Changing a minibinder against an NTF2 family protein

The target was a nuclear transport factor 2 (NTF2) family protein from Sphingomonadales, possibly a single domain of it.

Target sequence: MNYPIVHRCIAAALMLTPLAACGSPSDQTAQKAESAVDKAAIANQVKGIAKDVVTAFNAGDAEKAVGFNAPDFIQMFHGQANADNAANLESARSQLADPAAKLAVSDEKVDVSEDGDMAVYTSSYLYDFTDPASNEPVTELGNWVMIFRRQADGSMKIYREIISDTPPADAAG

Starting binder, 66 residues in three helices: GDYMNRAEQLKELEKAFKKMSKKELEEVLEIVKELGKKARKNKKLYFDYHFLVQTIFALNKIIKEK

Predicted starting complex, target first:
């Protein structure tokens, strides 16, 4: 079943009709607003999923953390090959083999599409880990973008993930 | 596109790594780690840091399989 597209607002200008039509016939019910997407509820749902991803990652559960991805998921991170679900799971397993790996987010925002079938999540992230090159503890800061798409079963899944890290302040140009 | 080139590069590296002995792979791993340390501290090389980390993960996996 395809998504219903339900967006209509009755323009107040159309109700400027000069007709002295009875504005209140005895049987008149309030004009039903066209079905409106509850964007706040969808935004809260998406923030909840982002929290579940962070929680699963911090619990060392790579399979659960990746389980929120859509079947056509792609992760884009500069300097890396794009990762489908299989590659992303393998990467998460490698990251979580490090007991120091810990992700935190702040400044979360969600923007929901007019039809409620897509949402964009953005946040700042802080990722502590053991640098595999130096074996030293390091912190990565950056911006995290997840694009959610409503699935045929009605669930929201992550179909695109973009990570834009901020190079360390001590990286010389 | 460009990302398929990066993915193909990693696949070609993995093919080469699978043909190498464990001792040779451990030597390559140390070289890649040194490059990663330099890349993380150099703004012009930082783009490469994340790919070098992917390469370290691939090396560790293949070494473990030997």
């Amino acid at each position: 079943m395809n998504y219903p597209i339900v967006h209509r607002c009755i323009a107040a200008a159309l109700m400027l009709t000069p007709l002295a039509a009875c504005g209140s016939p005895s049987d008149q019910t309030a004009q039903k607003a066209e079905s409106a997407v509850d964007k706040a509820a969808i935004a809260n749902q998406v923030k909840g999923i982002a929290k579940d991803v962070v929680t699963a990652f911090n619990a060392g559960d790579a399979e659960k953390a990746v389980g929120f991805n859509a079947p056509d998921f792609i992760q884009m991170f500069h300097g890396q090959a794009n990762a489908d679900n299989a590659a992303n799971l393998e990467s998460a397993r490698s990251q979580l083999a490090d007991p120091a790996a810990k992700l935190a987010v702040s400044d979360e925002k969600v923007d929901v599409s007019e039809d409620g079938d897509m949402a964009v999540y953005t946040s700042s992230y802080l990722y502590d880990f053991t640098d595999p090159a130096s074996n030293e503890p390091v912190t990565e800061l950056g911006n995290w973008v997840m694009i959610f798409r409503r699935q045929a079963d009605g669930s929201m899944k992550i179909y695109r993930e973009i990570i834009s890290d901020t190079p360390p302040a001590d990286a010389a140009g | 596109g460009d990302y398929m080139n990066r993915a193909e590069q990693l696949k070609e590296l993995e093919k080469a790594f699978k043909k190498m002995s464990k001792k040779e792979l451990e030597e390559v791993l140390e070289i890649v780690k040194e490059l990663g340390k330099k890349a993380r501290k150099n703004k012009k090389l930082y783009f490469d840091y994340h790919f070098l980390v992917q390469t370290i993960f691939a090396l560790n996996k293949i070494i473990k399989e030997k």

The site took in the target's loop from Phe77 to Ala81, a helical stretch from Glu90 to Gln95, the loop from Pro132 to Ser134 with its neighboring strands, and the segment from Asp165 to the end of the chain. The binder faced it mainly with helix 3. All structures and binding effects here were computed, not measured, so however plausible they remain predictions.

Each mutant was compared with the baseline, the best design up to that point. Swaps always refer to the binder.

Lys44Asn was predicted to be harmless. Neither side chain kept up a contact with the target from this spot on helix 3, so removing the charge apparently mattered little. With no gain, the baseline stayed.

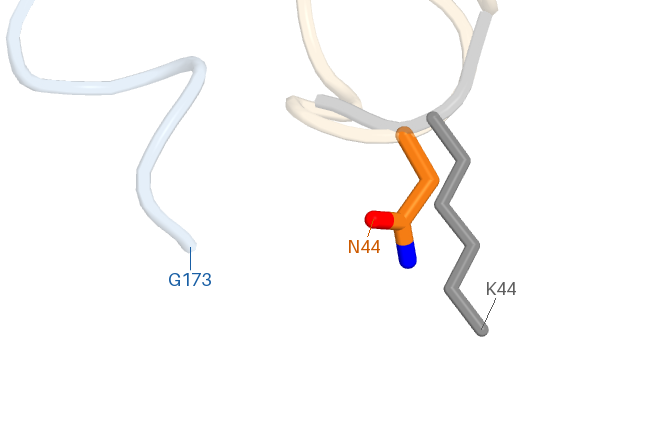
Lys44Asn near the target's Gly173, with the old side chain gray, the new one orange and target residues blue. Here and below, any dashes link polar atoms that lie close in one sampled model; the text goes by what most predictions agree on, which may be fewer bonds.

His50Tyr was predicted to be harmful and was dropped. On helix 3, the histidine lay against the target's Phe77, His78, Gln80 and Asp165, hydrogen bonding to Asp165. Tyrosine kept all this, reached the target's Gly79 and added a backbone hydrogen bond to Gln80. The contacts did not explain the loss, though the larger ring may have fitted less comfortably.

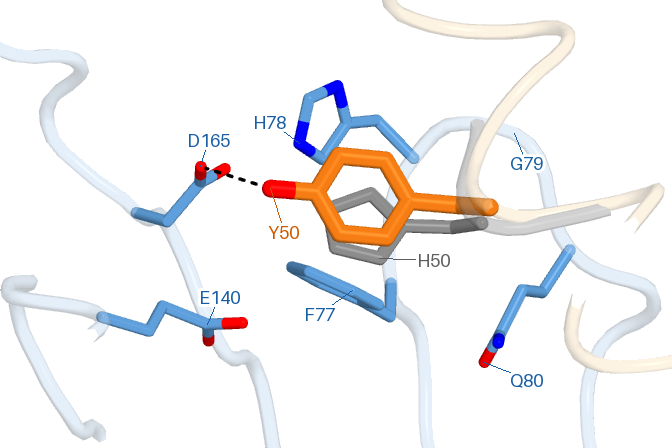
His50Tyr among the target's Phe77, His78, Gln80 and Asp165.

For Tyr46Phe, also on helix 3, the prediction was harmful. Both rings rested against the target's Asp165, Pro167 and Pro168, and phenylalanine also met Thr166. Without the hydroxyl, however, the hydrogen bond to Asp165 vanished, probably leaving that carboxylate less well satisfied. Tyrosine stayed.

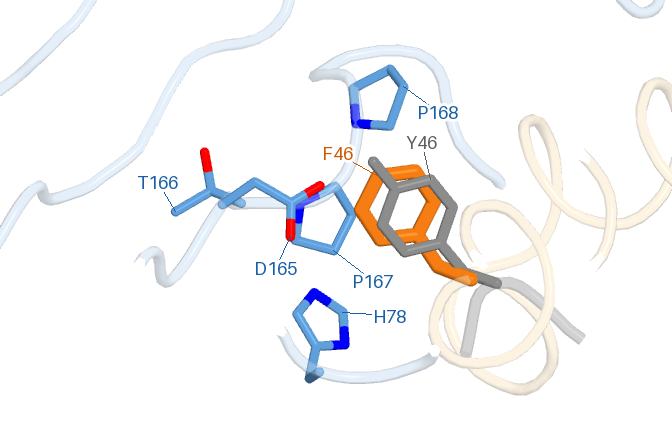
Tyr46Phe beside the target's Asp165 to Pro168.

Val53Thr came out harmless in the prediction. Threonine has nearly the shape of valine and kept this helix 3 position against the target's Pro132, with small contact changes elsewhere. The spot seemed to tolerate a hydroxyl, but the swap was not adopted.

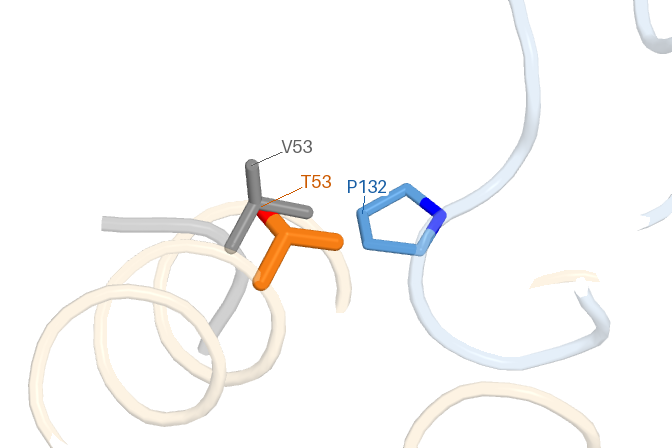
Val53Thr next to the target's Pro132.

Tyr3Glu + Glu14Lys + Phe47Asp was predicted to be helpful and became the baseline. Position 3, in the binder's opening loop, and position 14, on helix 1, had no lasting target contact before or after. On helix 3, Phe47 had leaned on the target's His78, whereas Asp47 hydrogen bonded to it. A carboxylate suits a histidine, which can donate a hydrogen bond, but the gain could not be assigned to any one swap.

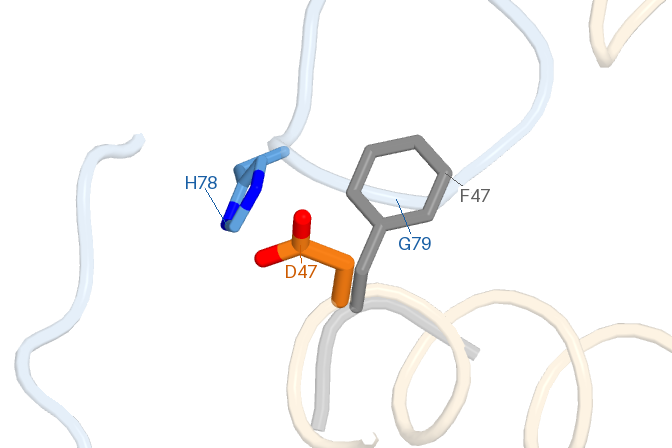
Phe47Asp with the target's His78 and Gly79.

Lys41Phe, on helix 2, was predicted to be harmful. The lysine's backbone had hydrogen bonded to that of the target's Ala172. Phenylalanine instead lay against the target's Pro168, while the binder's Lys43 lost its hold on the tail from Ala171 to Gly173. The bulky ring may have displaced that tail, and the swap was discarded.

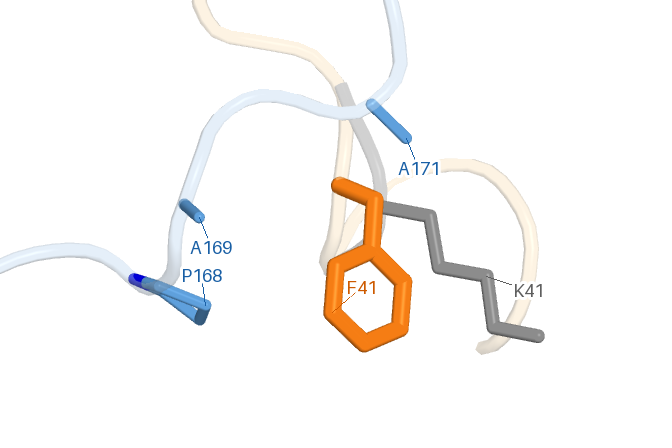
Lys41Phe near the target's Pro168, Ala169 and Ala171.

The prediction for Lys37Glu was severely harmful. From helix 2, the lysine had lain along the target's Ala133 and Ser134; with glutamate, the binder could not be placed reliably. The target's Asp131 is close by, so charge repulsion was a plausible cause. The baseline was unchanged.

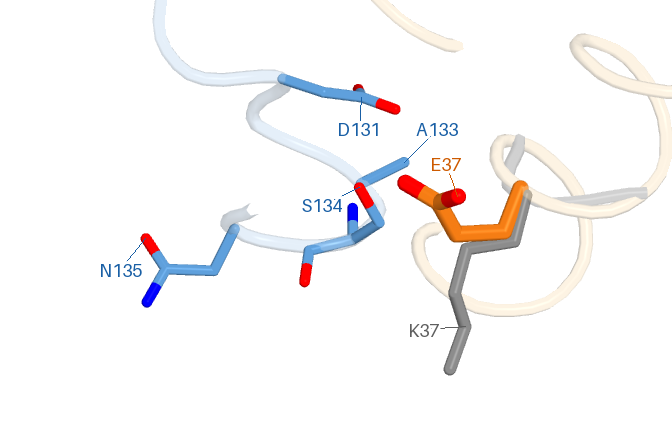
Lys37Glu, overlaid on the earlier pose, by the target's Asp131, Ala133 and Ser134.

Lys43Met + Tyr46Lys + Phe51Ile, all on helix 3, was predicted to be very harmful and was rejected. Met43 traded the target's tail for Pro167. Lys46 formed a salt bridge with the target's Asp165 and met His78, but gave up the tyrosine's packing against Pro167 and Pro168. Position 51 only grazed the target either way, and other binder contacts, including those of Arg40 and Lys41, fell away. Whichever swap mattered most, the salt bridge did not make up the loss.

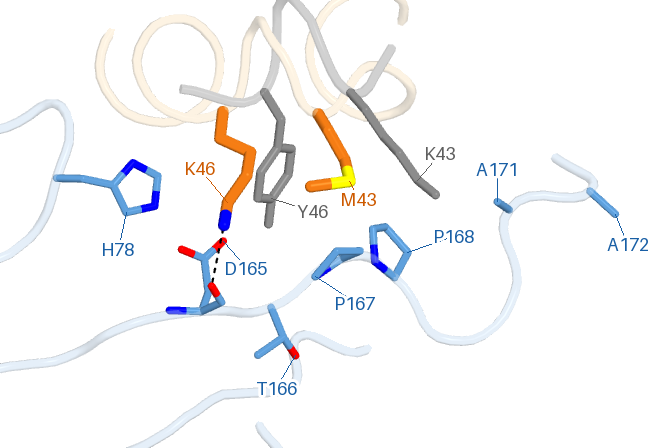
Tyr46Lys and Lys43Met with the target's His78, Asp165, Pro167, Pro168 and Ala172.

Asp47Leu + Tyr49Gln + Ile56Val was predicted to be strongly harmful, leaving no trustworthy model of the complex. On helix 3, Asp47 had hydrogen bonded to the target's His78, Tyr49 had bonded to and rested against Asp131, and Ile56 had covered Pro132 and Ala133. Leucine cannot make the first bond, and the other replacements are smaller, so any could have contributed. None was kept.

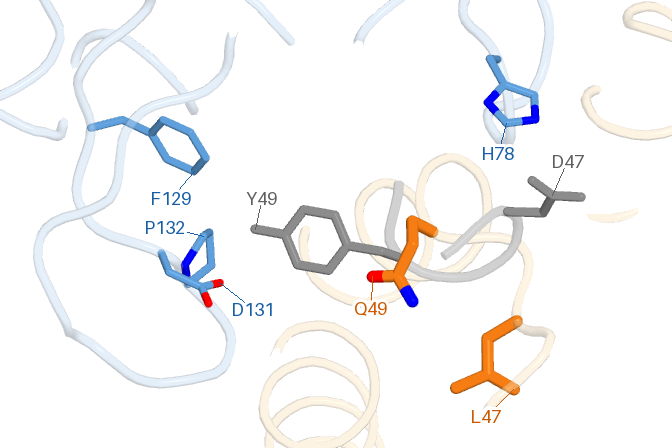
Asp47Leu and Tyr49Gln, overlaid on the earlier pose, with the target's His78, Phe129, Asp131 and Pro132.

Arg6Leu + Gly36Leu + His50Leu was also predicted to be very harmful, and its binding position was uncertain. Arg6, on helix 1, had hydrogen bonded to the backbone of the target's Gly79, and His50 to Asp165 and Gln80. Gly36, on helix 2, had just brushed the target's Ala133. Lost polar side chains or crowding at position 36 could each have been responsible, and the baseline stood.

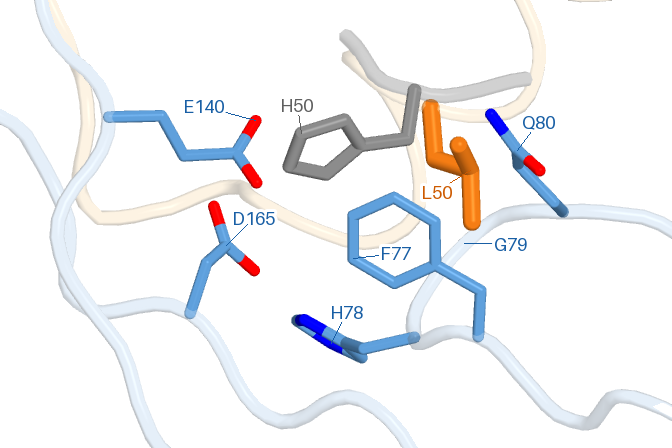
His50Leu, overlaid on the earlier pose, among the target's Phe77, Gln80, Glu140 and Asp165.

Ile56Thr alone was predicted to be severely harmful and was dropped. The isoleucine had covered the target's Pro132 and Ala133, and without it no dependable binding arrangement emerged. Threonine is shorter and more polar, so this nonpolar patch probably needed a larger hydrophobic partner. Position 53 had accepted threonine against the same proline, which shows how much neighbors on one helix can differ.

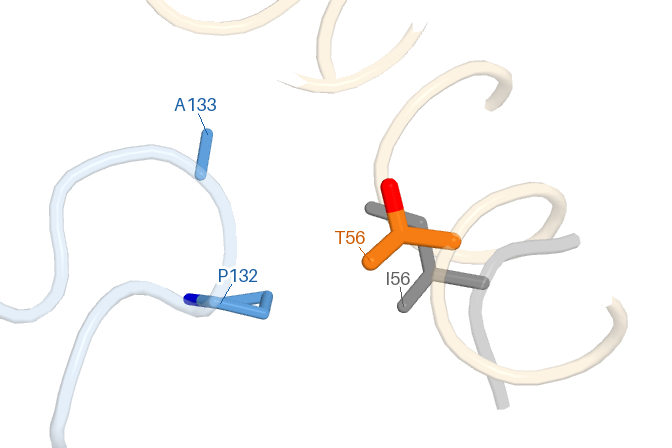
Ile56Thr at the target's Pro132 and Ala133.

Arg6Tyr was predicted to be harmless. Arginine's hydrogen bond to the target's Gly79 and its contacts with Gln80 and Ala81 gave way to a tyrosine resting on Gly79, while the binder's Lys43 reached Pro167. The arginine thus seemed dispensable, though it remained in the baseline.

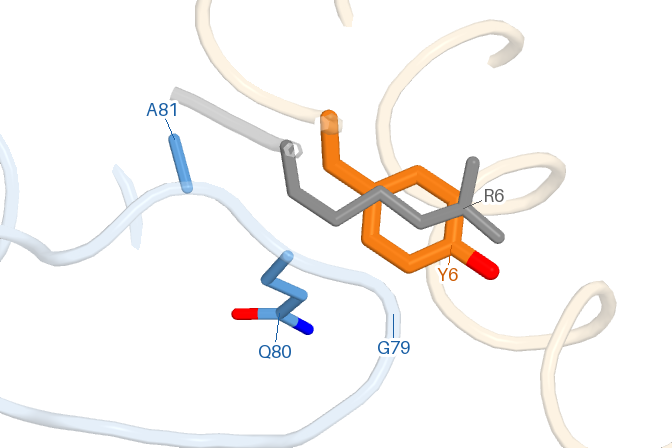
Arg6Tyr beside the target's Gly79, Gln80 and Ala81.

With Tyr49Arg, the predicted effect was harmful. Arginine abandoned the tyrosine's partner, the target's Asp131, for salt bridges to Glu140 and Asp165. The binder shifted: helix 1 met residues near the target's N terminus, while Arg40, Lys41 and Lys43 lost contacts near its C terminus. Matching charges apparently did not compensate for the original seating, so tyrosine stayed.

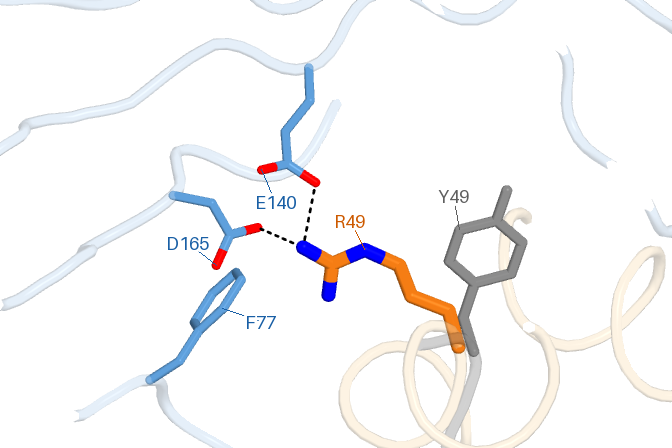
Tyr49Arg with the target's Phe77, Glu140 and Asp165, the old binder overlaid on the new pose.

Phe57Trp was predicted to be helpful, and this mutant became the baseline. The phenylalanine on helix 3 had touched the target's Ser94 and Pro132. Tryptophan left the proline and spread across Ser91, Ser94 and Gln95. Its broader ring probably covered that target helix better, outweighing contacts lost by the binder's Arg40 and Lys43.

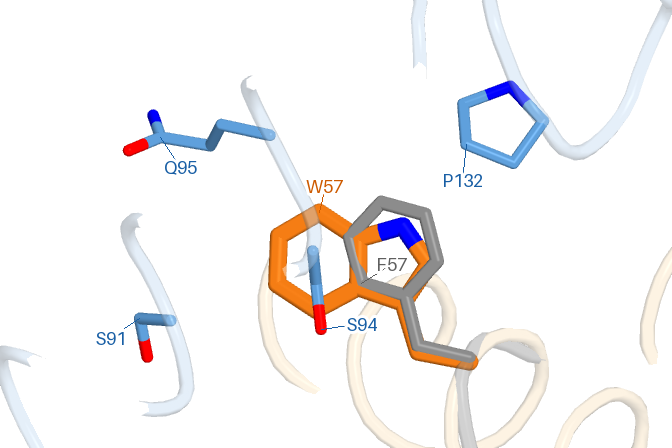
Phe57Trp with the target's Ser91, Ser94, Gln95 and Pro132, the old binder overlaid on the new pose.

Ala16Glu + Asp48Leu + His50Tyr was predicted to be harmful and was set aside. Positions 16, on helix 1, and 48, on helix 3, had no persistent target contact in either form. Tyr50 kept the bond to the target's Asp165 and added bonds to Glu140 and Gln80, and the binder's Phe51 and Gln54 gained bonds too, although Lys43 lost one. The result echoed His50Tyr alone, without clearing the other swaps: extra hydrogen bonds did not guarantee a better design.

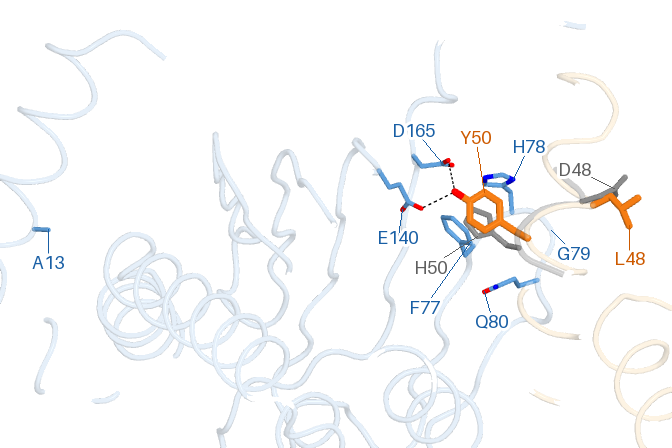
His50Tyr and Asp48Leu with the target's Phe77, His78, Gln80, Glu140 and Asp165.

For Ile31Met + Lys41Ala + Tyr49Asp, the prediction was severely harmful, with no reliable placement on the target. On helix 2, Ile31 had made no regular contact, and Lys41 had bonded through its backbone, which alanine retains. Asp49 removed the tyrosine ring and put a negative charge where the target's Asp131 had been engaged. That made it the likeliest cause, though an unproven one. The baseline held.

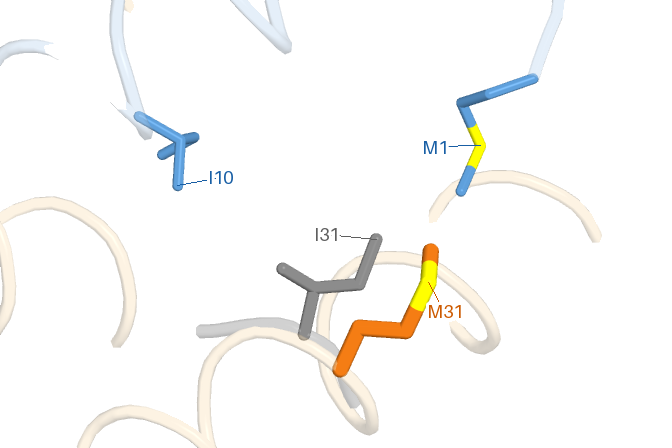
Ile31Met, overlaid on the earlier pose, with the target's Met1 and Ile10.

Lys43Arg was predicted to be harmless and was not taken up. The lysine had touched the target's Ala171 and shared a backbone hydrogen bond with Ala172; arginine merely skimmed Pro167, and the binder's Lys41 lost its bond to Ala172 as well. The tail contacts therefore seemed to matter little, and their loss alone probably did not explain the Lys41Phe result.

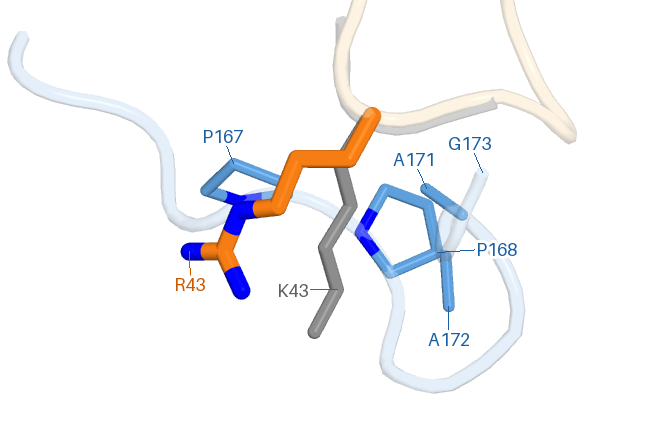
Lys43Arg near the target's Pro167 and its tail from Ala171 to Gly173.

Glu3Arg + Leu13Ile + Lys61Arg was predicted to be harmful and was not kept. Positions 3 and 13 made no sustained target contact before or after. On helix 3, Arg61 formed a salt bridge with the target's Glu90, which lysine had scarcely reached, and the binder's Arg40 and Lys43 regained contacts. These gains left the decline unexplained.

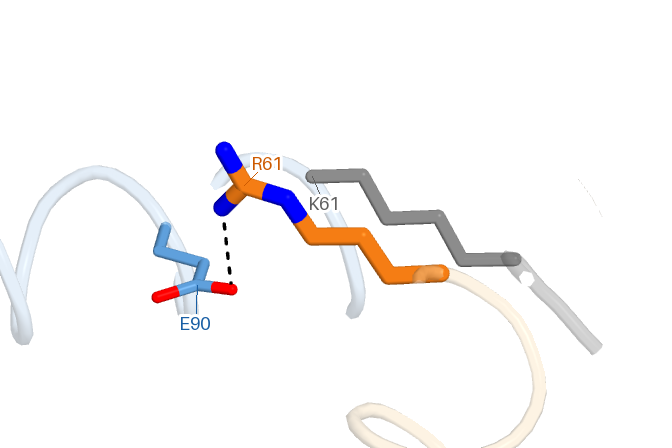
Lys61Arg beside the target's Glu90.

The best design overall carried Tyr3Glu + Glu14Lys + Phe47Asp + Phe57Trp. It was predicted to be far better than the start, with a confidently modelled interface. In that model, the binder's Lys14 formed a salt bridge with the target's Glu90, a contact not evident when the swap was first made.

Final sequence: GDEMNRAEQLKELKKAFKKMSKKELEEVLEIVKELGKKARKNKKLYDDYHFLVQTIWALNKIIKEK

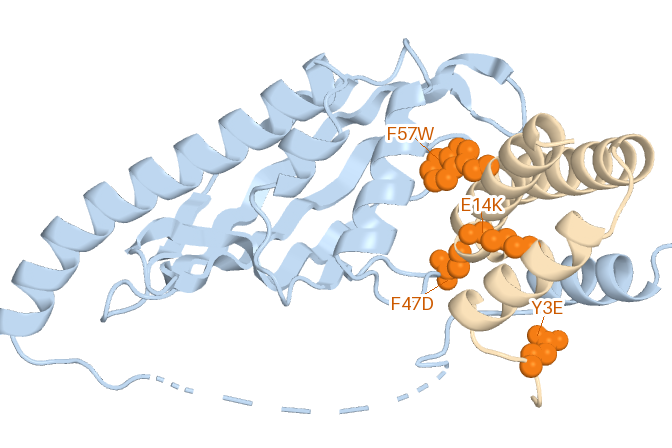
The final complex, with the target pale blue, the binder pale orange and side chains that differ from the start as orange spheres.

For this target, the predictions favored a binder anchored by helix 3. They favored tyrosine at position 46, pairing a hydroxyl for the target's Asp165 with a ring for Pro167 and Pro168, and tyrosine at 49 for Asp131. Histidine suited position 50, against the target's Phe77, Gln80 and Asp165. Position 56 called for a hydrophobic isoleucine over the target's Pro132 and Ala133, and 57 for a broad tryptophan along Ser91, Ser94 and Gln95. Lysine at 37 supported the interface from helix 2. Aspartate at 47, facing the target's His78, belonged to the preferred design but was never tested alone.

Binder positions 6, 43, 44 and 53 tolerated the single swaps tried. The predictions argued against glutamate at 37, phenylalanine at 41 or 46, arginine at 49, tyrosine at 50 and threonine at 56. Although the site is rich in acidic residues, mutants that traded either interface tyrosine for a salt bridge fared worse, so the predictions favored keeping those rings and their hydrogen bonds.